# Side-chain changes in a minibinder against a heme-binding protein

The target was a heme-binding protein from Alphaproteobacteria.

Target sequence: MIVTKHVLSAQAALSLVQHAFAHAQAQGWPVAIAVTDPDGEMLAALRMDGVGPHIIGFASDKAYTAALMRVTTKAYFEEVSQRDDSRIVLANRQRFIVWGGGLPVVHDGRVVGGIGVSGATAGEDIECAQAALTAEGLDWAVPAQAG

Starting minibinder sequence: HRLTLEEREREVEYAALLDRFGREAAADPSPRVVSQFLQILANAWVLLGPDGPAVRRAREVRPELFESFLAKLQ

Co-folded model of the target and the binder:
Amino acid sequence: MIVTKHVLSAQAALSLVQHAFAHAQAQGWPVAIAVTDPDGEMLAALRMDGVGPHIIGFASDKAYTAALMRVTTKAYFEEVSQRDDSRIVLANRQRFIVWGGGLPVVHDGRVVGGIGVSGATAGEDIECAQAALTAEGLDWAVPAQAG
Amino acid sequence: HRLTLEEREREVEYAALLDRFGREAAADPSPRVVSQFLQILANAWVLLGPDGPAVRRAREVRPELFESFLAKLQ
């Protein structure tokens, strides 16, 4: 038996990186950007000049987290900050990261990837990701399960 | 409360990052530099635990930013 998956194309991923970069550059925000498929595997990334190498690692982990958890990393931080310590320690083993700047990439109600931005403030990082998604006609709102 | 080898290595890594970014935020308290310190602290807090070496290092290096972070958890 075979299943169908809906994923960002490489070209769409590259376009998202370029749009987020253009927004950050226009604003003067030094960031790194990563875009993944829905399994959190890297499709495209860019680190702006002068941005530290660990910052692109954070961007990558934000994209990974948003894709796999189907939630913004801002909302994920708000959720997990109320968990007991044992669950937090176990989450550490899966590259999960918490802080605003990771958004699921949604098309027709399906998570088709993730985008992560790091290097500026959380709000600025989110704005870059949202600008990129908007430019490509994509969304980040994940529909509630219908039942 | 047991730490794997990987968790110990991550504690060392996060402690070094918090030390570095704490010093950078002291030298340049701009919103972006402060935000990087707070991001690293949030991840250490949530992923490694609030009582670990990395979180304690953040409290030692930048106690005022640590208190600001605690206020955001409310």

All structures and binding changes described here were computed, not measured.

## Around the target's W99 and H54

The first step paired two changes in the binder, L38E+L73P. L38, on helix 2, had rested against the target's W99, and L73, on helix 4, against the target's F77. The predicted outcome for engagement of the target was an improvement, and the variant became the incumbent, the design on which further changes were made. E38 still lay against W99, while P73 made no lasting contact. Glutamate can lean its methylene groups on a ring and leave its charge in water, which may have suited this site, but this step alone could not separate the two changes.

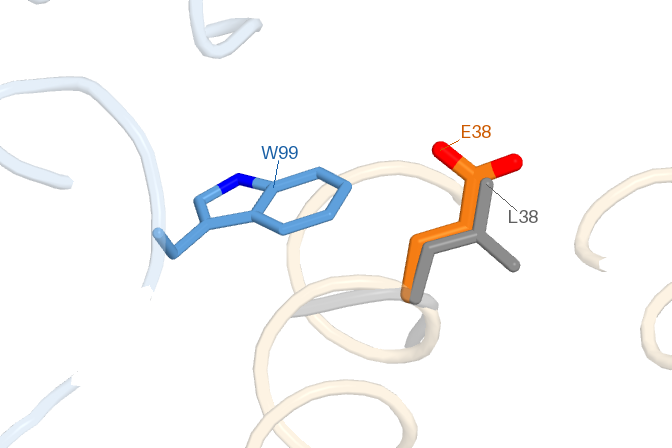
L38E beside the target's W99, with the old side chain in gray, the new one in orange and the target in blue. In every panel, a dashed line is a polar contact in that particular model; the discussion ignores those that don't recur across predictions.

Next came L17Q on binder helix 1, where leucine had leaned on the target's H54. Scored against the target, the variant showed a large loss in predicted affinity, so L17 stayed. Q17 had left H54 and only grazed the target's F58. A polar amide was probably a poor substitute for the hydrocarbon surface that had covered the histidine ring.

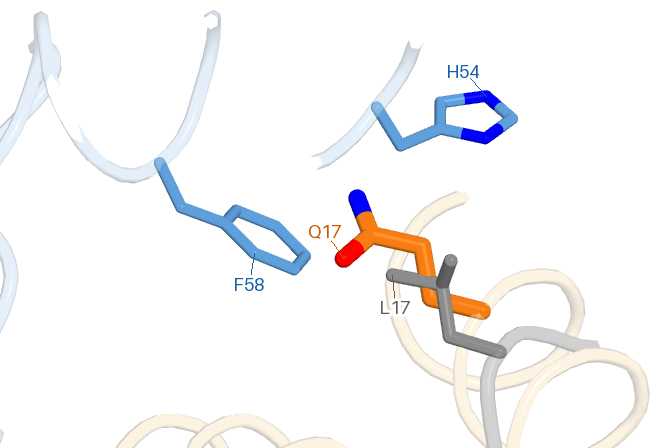
L17Q with the target's H54 and F58.

## The target surface from F77 to V98

V46E changed a valine on binder helix 2 that had nestled among the target's F77, V80 and V98. With V46E in place, predicted binding fell sharply, and the incumbent stood. The complex could not be modelled reliably, so no contacts could be assigned to E46. A likely cause was the cost of pulling a carboxylate out of water and into a nonpolar patch.

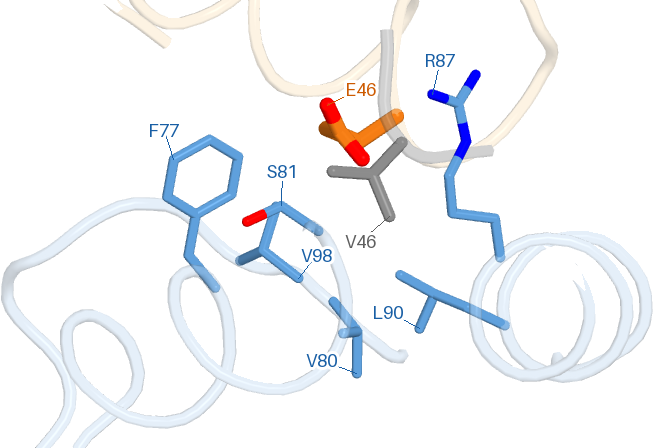
V46E with the target's F77, V80, S81, R87, L90 and V98.

V46A put alanine in place of the same valine, again beside the target's F77, V80 and V98. Computed affinity following this change turned out lower, and valine was kept. A46 only brushed the target's R87, I88 and V98. Alanine brought no charge, which may explain why it cost less than glutamate, but its methyl group seemed too small to fill the space.

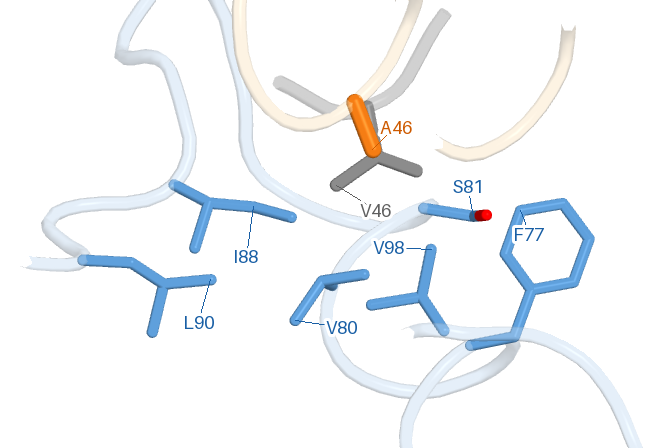
V46A with the target's F77, V80, S81, I88, L90 and V98.

One position along the binder, L47K replaced a leucine that had touched the target's L90. The variant's modelled affinity appeared higher than the incumbent's, and the change was carried forward. K47 kept the contact with L90 and added a hydrogen bond to the backbone of the target's F96. Lysine apparently did two jobs, with its hydrocarbon stem standing in for leucine and its amino group reaching a backbone carbonyl.

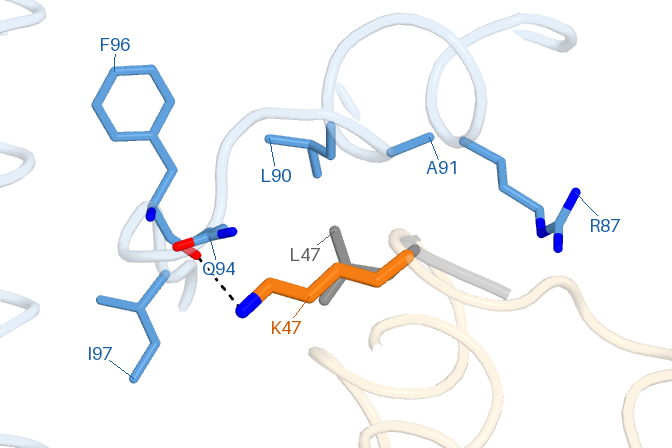
L47K with the target's R87, L90, A91, Q94, F96 and I97.

## Binder helix 1 and the middle of helix 2

L3Y altered the start of binder helix 1, where leucine had made no persistent contact with the target. The variant's affinity was predicted to sink below the incumbent's, and it was set aside. Y3 found no regular partner either, so the contacts did not explain the loss.

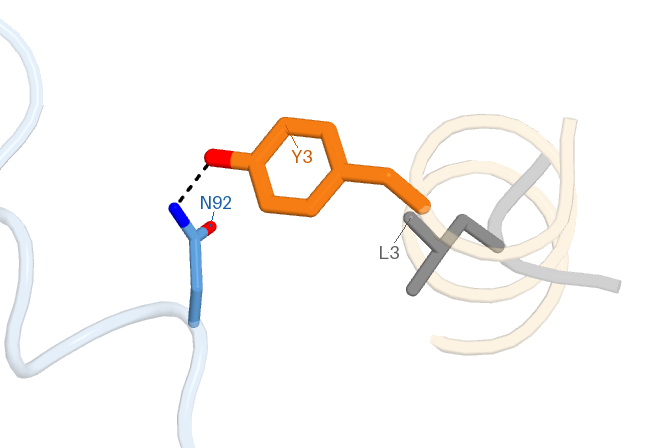
L3Y with the target's N92.

E38I revisited the binder glutamate that lay against the target's W99. The computed outcome for binding was a large loss, and E38 remained. I38 still touched W99, but binder Q39 lost contact with the target's F58, and binder V46 with the target's V98. Leucine, glutamate and isoleucine had all reached the tryptophan, so that contact alone did not distinguish them. The position may have favored a polar tip, and isoleucine's branch near the backbone may also have shifted the helix.

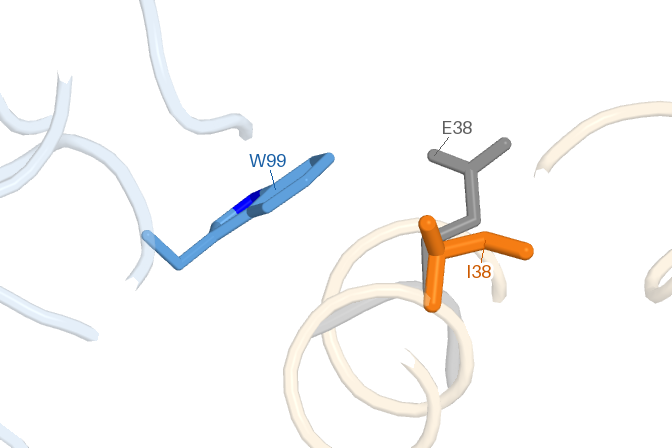
E38I with the target's W99.

The next step combined Q39E+K47L. Binder Q39 had sat against the target's F58 and W99 and hydrogen-bonded to its K62, while binder K47 had engaged the target's L90 and F96 backbone. Scored against the target, this variant had much lower predicted affinity, and neither change was kept. E39 retained the aromatic contacts and formed a salt bridge with K62, but it also came near the like charge of the target's D125. L47 merely skimmed the target's R87, L90 and F96, and binder Q36 lost its hold on the target's G119 and A120. Repulsion may have offset the salt bridge, although K47L also undid an earlier gain, so the loss could not be assigned to either change alone.

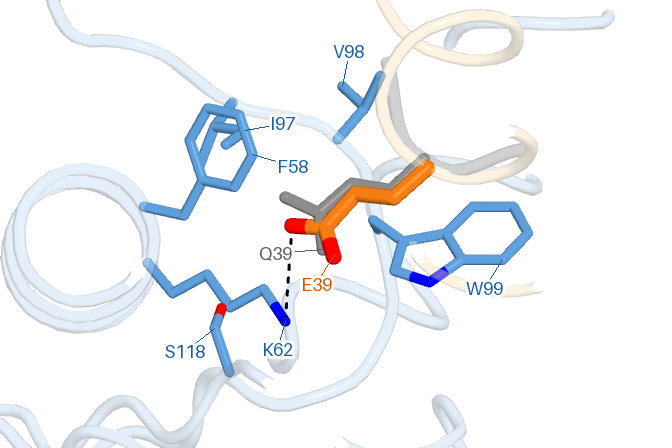
Q39E with the target's F58, K62, I97, V98, W99 and S118.

## Around the target's F77 and E124

P73L restored the starting residue on binder helix 4, where proline had had no stable partner on the target. With P73L in place, predicted binding rose, and this variant became the incumbent. L73 again met the target's F77, while binder Q74 gave up its own contact with that ring. Leucine probably covered the ring better, and it suits a helix better than proline does. The result also suggested that L38E had supplied the gain in the first step, despite the accompanying proline.

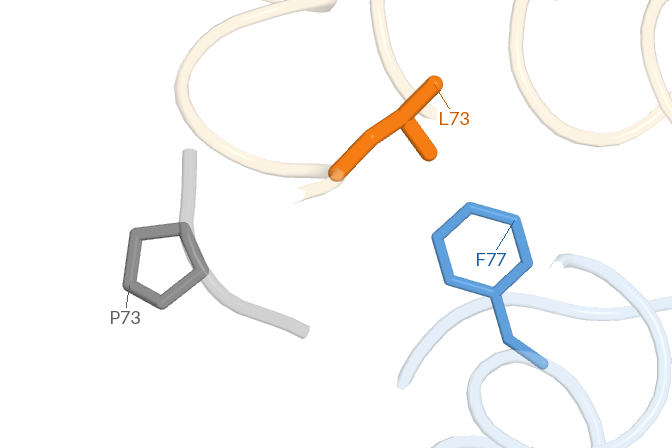
P73L with the target's F77, the old binder superimposed on the new pose.

R32M+G49D changed binder helix 2 and the loop after it. R32 had lain along the target's P30 and A120 and formed a salt bridge with its E124, while G49 had lightly touched the target's R87. Predicted affinity following the pair turned out far lower, and both were dropped. M32 preserved the packing but not the salt bridge, and D49 had no consistent contact. Elsewhere, binder R10 gained a hydrogen bond to the target's A91 backbone, and binder V46 lost the target's V80. Removing the charge pair was a plausible cause, but replacing a flexible loop glycine could also have mattered.

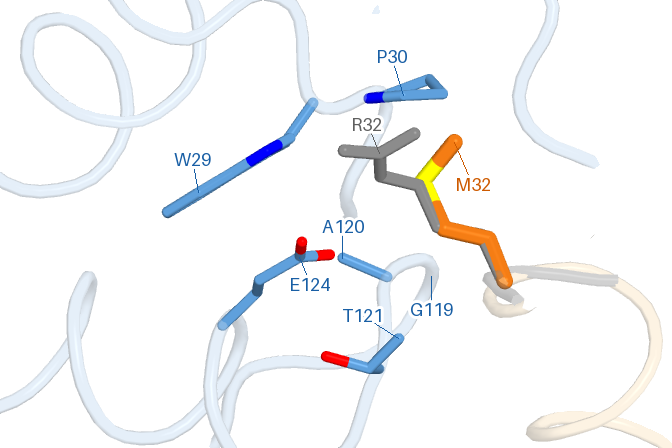
R32M with the target's W29, P30, G119, A120, T121 and E124.

V46L enlarged the binder valine, which by then contacted the target's F77, V80, S81, L90 and V98. The variant's computed affinity seemed about the same as the incumbent's, so V46 stayed. L46 touched the target's F77, V80, R87 and L90, and its backbone hydrogen-bonded to R87. Some contacts appeared elsewhere, while binder F69 parted from F77. Together with the alanine and glutamate results, this suggested a site suited to a nonpolar side chain of at least valine's size, with no reward for leucine's extra carbon.

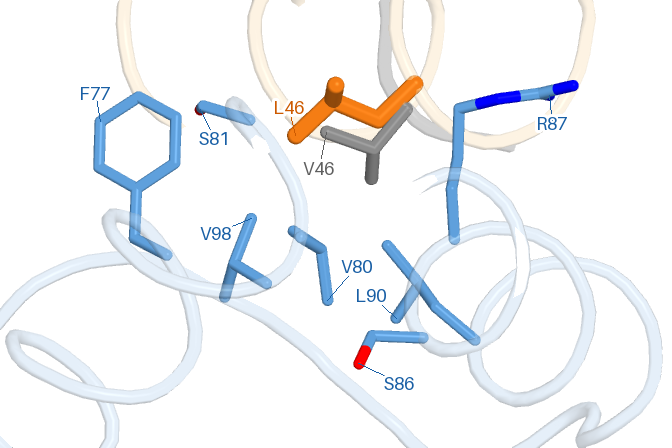
V46L with the target's F77, V80, S81, S86, R87, L90 and V98.

## Along the target loops bearing V98 and T121

N43Q lengthened a side chain on binder helix 2 by one methylene. N43 had fitted against the target's I97 and V98 and hydrogen-bonded to the V98 backbone. The variant's affinity was expected to sink far below the incumbent's, and asparagine was retained. Q43 touched I97 and bonded to the target backbone at F96 and V98, and binder K47 also gained bonds to the target backbone. However, binder F21 lost the target's I55, and binder V46 lost the target's F77 and V80. The longer amide may have propped the surfaces apart, giving up nonpolar packing that the added hydrogen bonds could not repay.

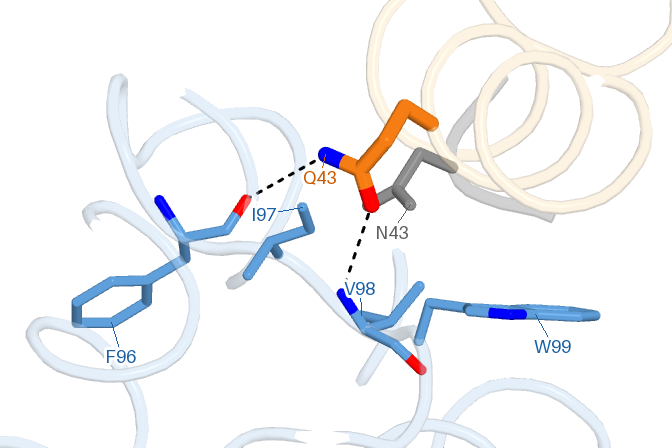
N43Q with the target's F96, I97, V98 and W99.

A42T changed the neighboring binder alanine, which had been tucked against the target's F77 and W99. The modelled outcome for engagement of the target was a loss, leaving the incumbent in place. T42 touched both rings, but binder F69 and L73 both came away from F77. Threonine's extra bulk may have disturbed the way helix 4 met that ring, and a new bond from binder R10 to the target's A91 backbone evidently did not compensate.

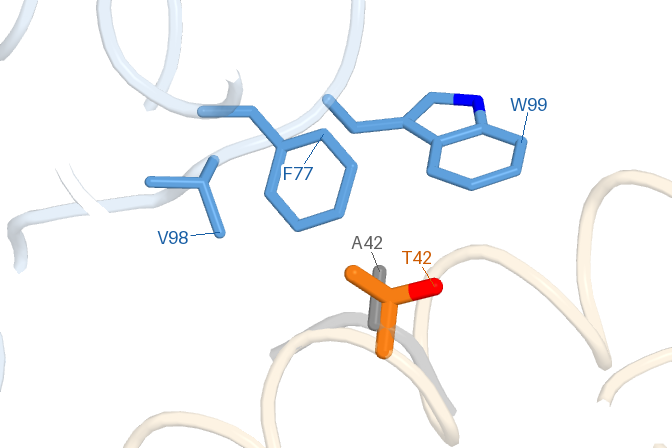
A42T with the target's F77, V98 and W99.

K47R exchanged one positive binder residue for another. The lysine had rested on the target's L90 and bonded to its F96 backbone. Scored against the target, the variant showed essentially no change in predicted affinity, and K47 was kept. R47 hydrogen-bonded to the target backbone at L90, R93, Q94 and F96 and lay against L90 and Q94. Such bonds replace ones that both partners would otherwise make with water, which may be why the richer network brought no clear benefit.

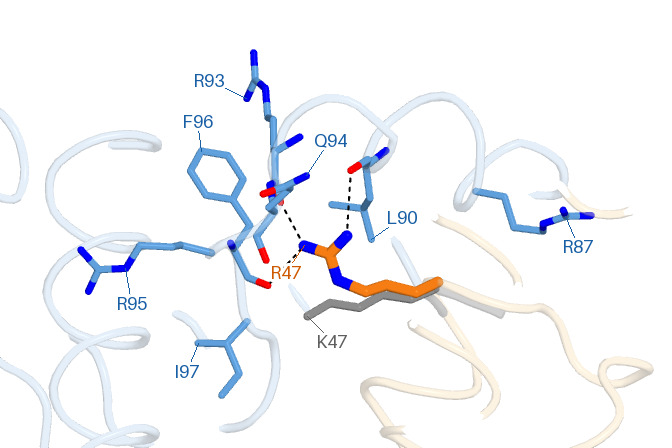
K47R with the target's R87, L90, R93, Q94, R95, F96 and I97.

S35V replaced a serine on binder helix 2 that had sat against the target's T121. With S35V in place, computed binding fell steeply, and serine stayed. V35 kept T121 and also reached the target's W99, while binder F69 lost the target's F77. These contacts did not readily explain so large a drop. Possibly a branched, nonpolar side chain crowded a spot better suited to a small, polar one.

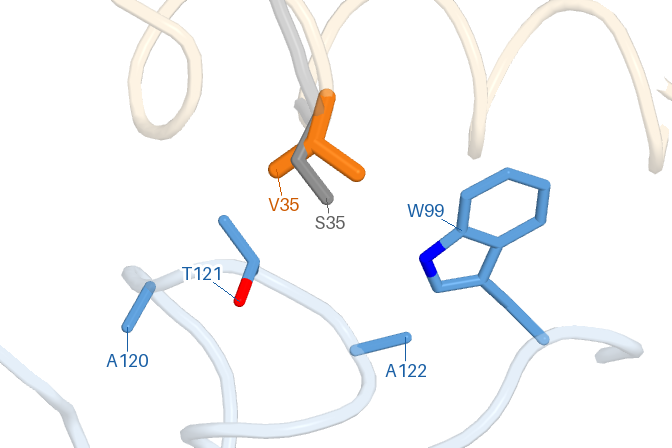
S35V with the target's W99, A120, T121 and A122.

## The target helix carrying H54, I55 and F58

F21L changed a phenylalanine on binder helix 1 that had covered the target's H54 and I55. Predicted affinity following the change turned out lower, and F21 remained. L21 made no sustained contact, and binder Q36 lost its packing against the target's I55 and G119, along with its hydrogen bond to the A120 backbone. The ring probably provided reach that leucine lacked, and it may also have helped hold Q36 in position.

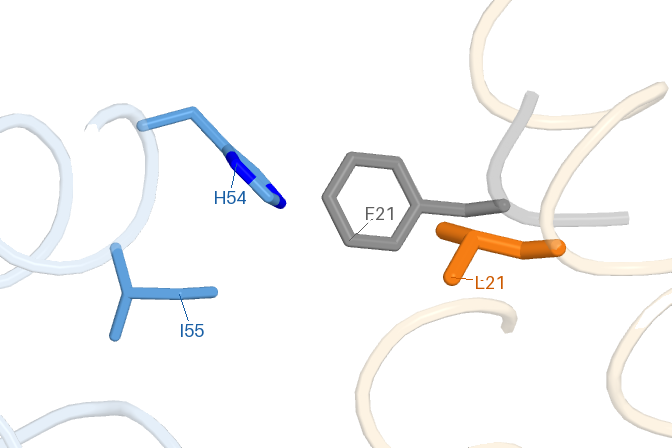
F21L with the target's H54 and I55.

L17Q+N43L altered binder helices 1 and 2 together. L17 had touched the target's H54, and N43 had met the target's I97 and V98, bonding to the latter's backbone. The variant's modelled affinity appeared far lower than the incumbent's, and the pair was discarded. Q17 made only glancing contact with the target's H54 and F58, while L43 lay against its F58 and I97 without the hydrogen bond. Binder F21 and Q36 both lost the target's I55, and binder K47 traded packing against the target's L90 for bonds to the backbone. Since L17Q alone had already been very costly, the effect of N43L remained uncertain.

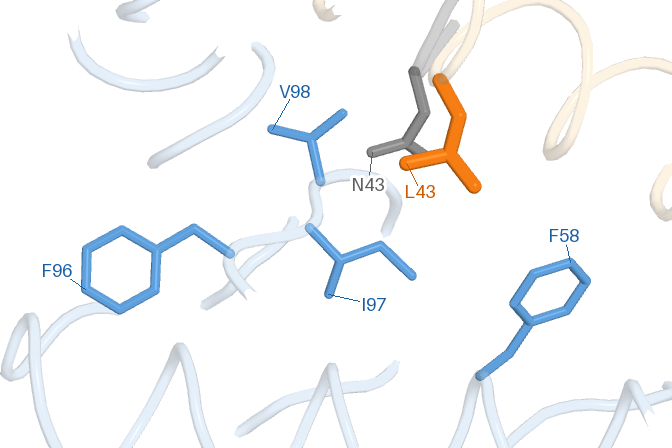
N43L with the target's F58, F96, I97 and V98.

## The interface as a whole

The best design was the incumbent established by P73L. It differed from the start by L38E+L47K, had a confidently modelled interface, and was predicted to bind far better than the starting design.

Final minibinder sequence: HRLTLEEREREVEYAALLDRFGREAAADPSPRVVSQFEQILANAWVKLGPDGPAVRRAREVRPELFESFLAKLQ

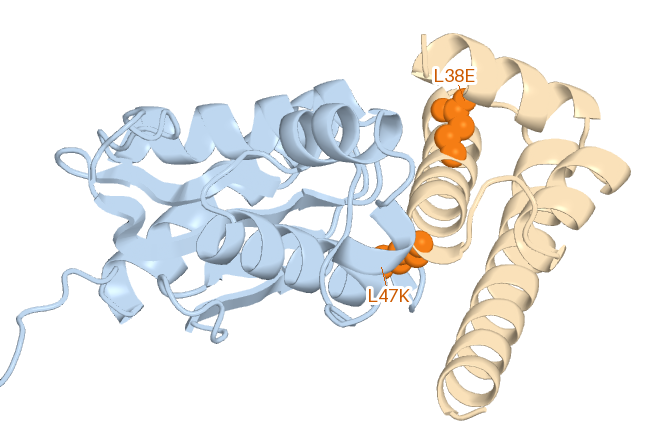
The whole final complex, with the target in pale blue, the binder in pale orange and the side chains changed by L38E+L47K as orange spheres.

The predictions favored a binder whose helix 2 carried most of the interface, with nonpolar side chains of well-matched size. These were alanine at 42, against the target's F77 and W99, and valine or leucine at 46, by its F77 and V80. On the flanks, they favored binder L17 and an aromatic F21 over the target's H54 and I55, and leucine at 73, which joined binder F69 against the target's F77. Binder Q36 and I40 also made contacts but, like F69, were never varied.

Among polar binder residues, the predictions preferred a small serine at 35, glutamate at 38 beside the target's W99, the short amide of N43 at the target's V98 backbone, and a long, positive lysine or arginine at 47. They also supported keeping binder R32 opposite the target's E124 and a neutral Q39 by its K62, though that evidence came only from paired changes.

The computed results argued against a negative charge or a smaller residue at binder position 46, glutamine at 17 or 43, leucine at 21, proline at 73, and the beta-branched residues tried at 35, 38 and 42. Added hydrogen bonds did not guarantee better predicted binding, and the clearest gain from one came where the existing packing was preserved.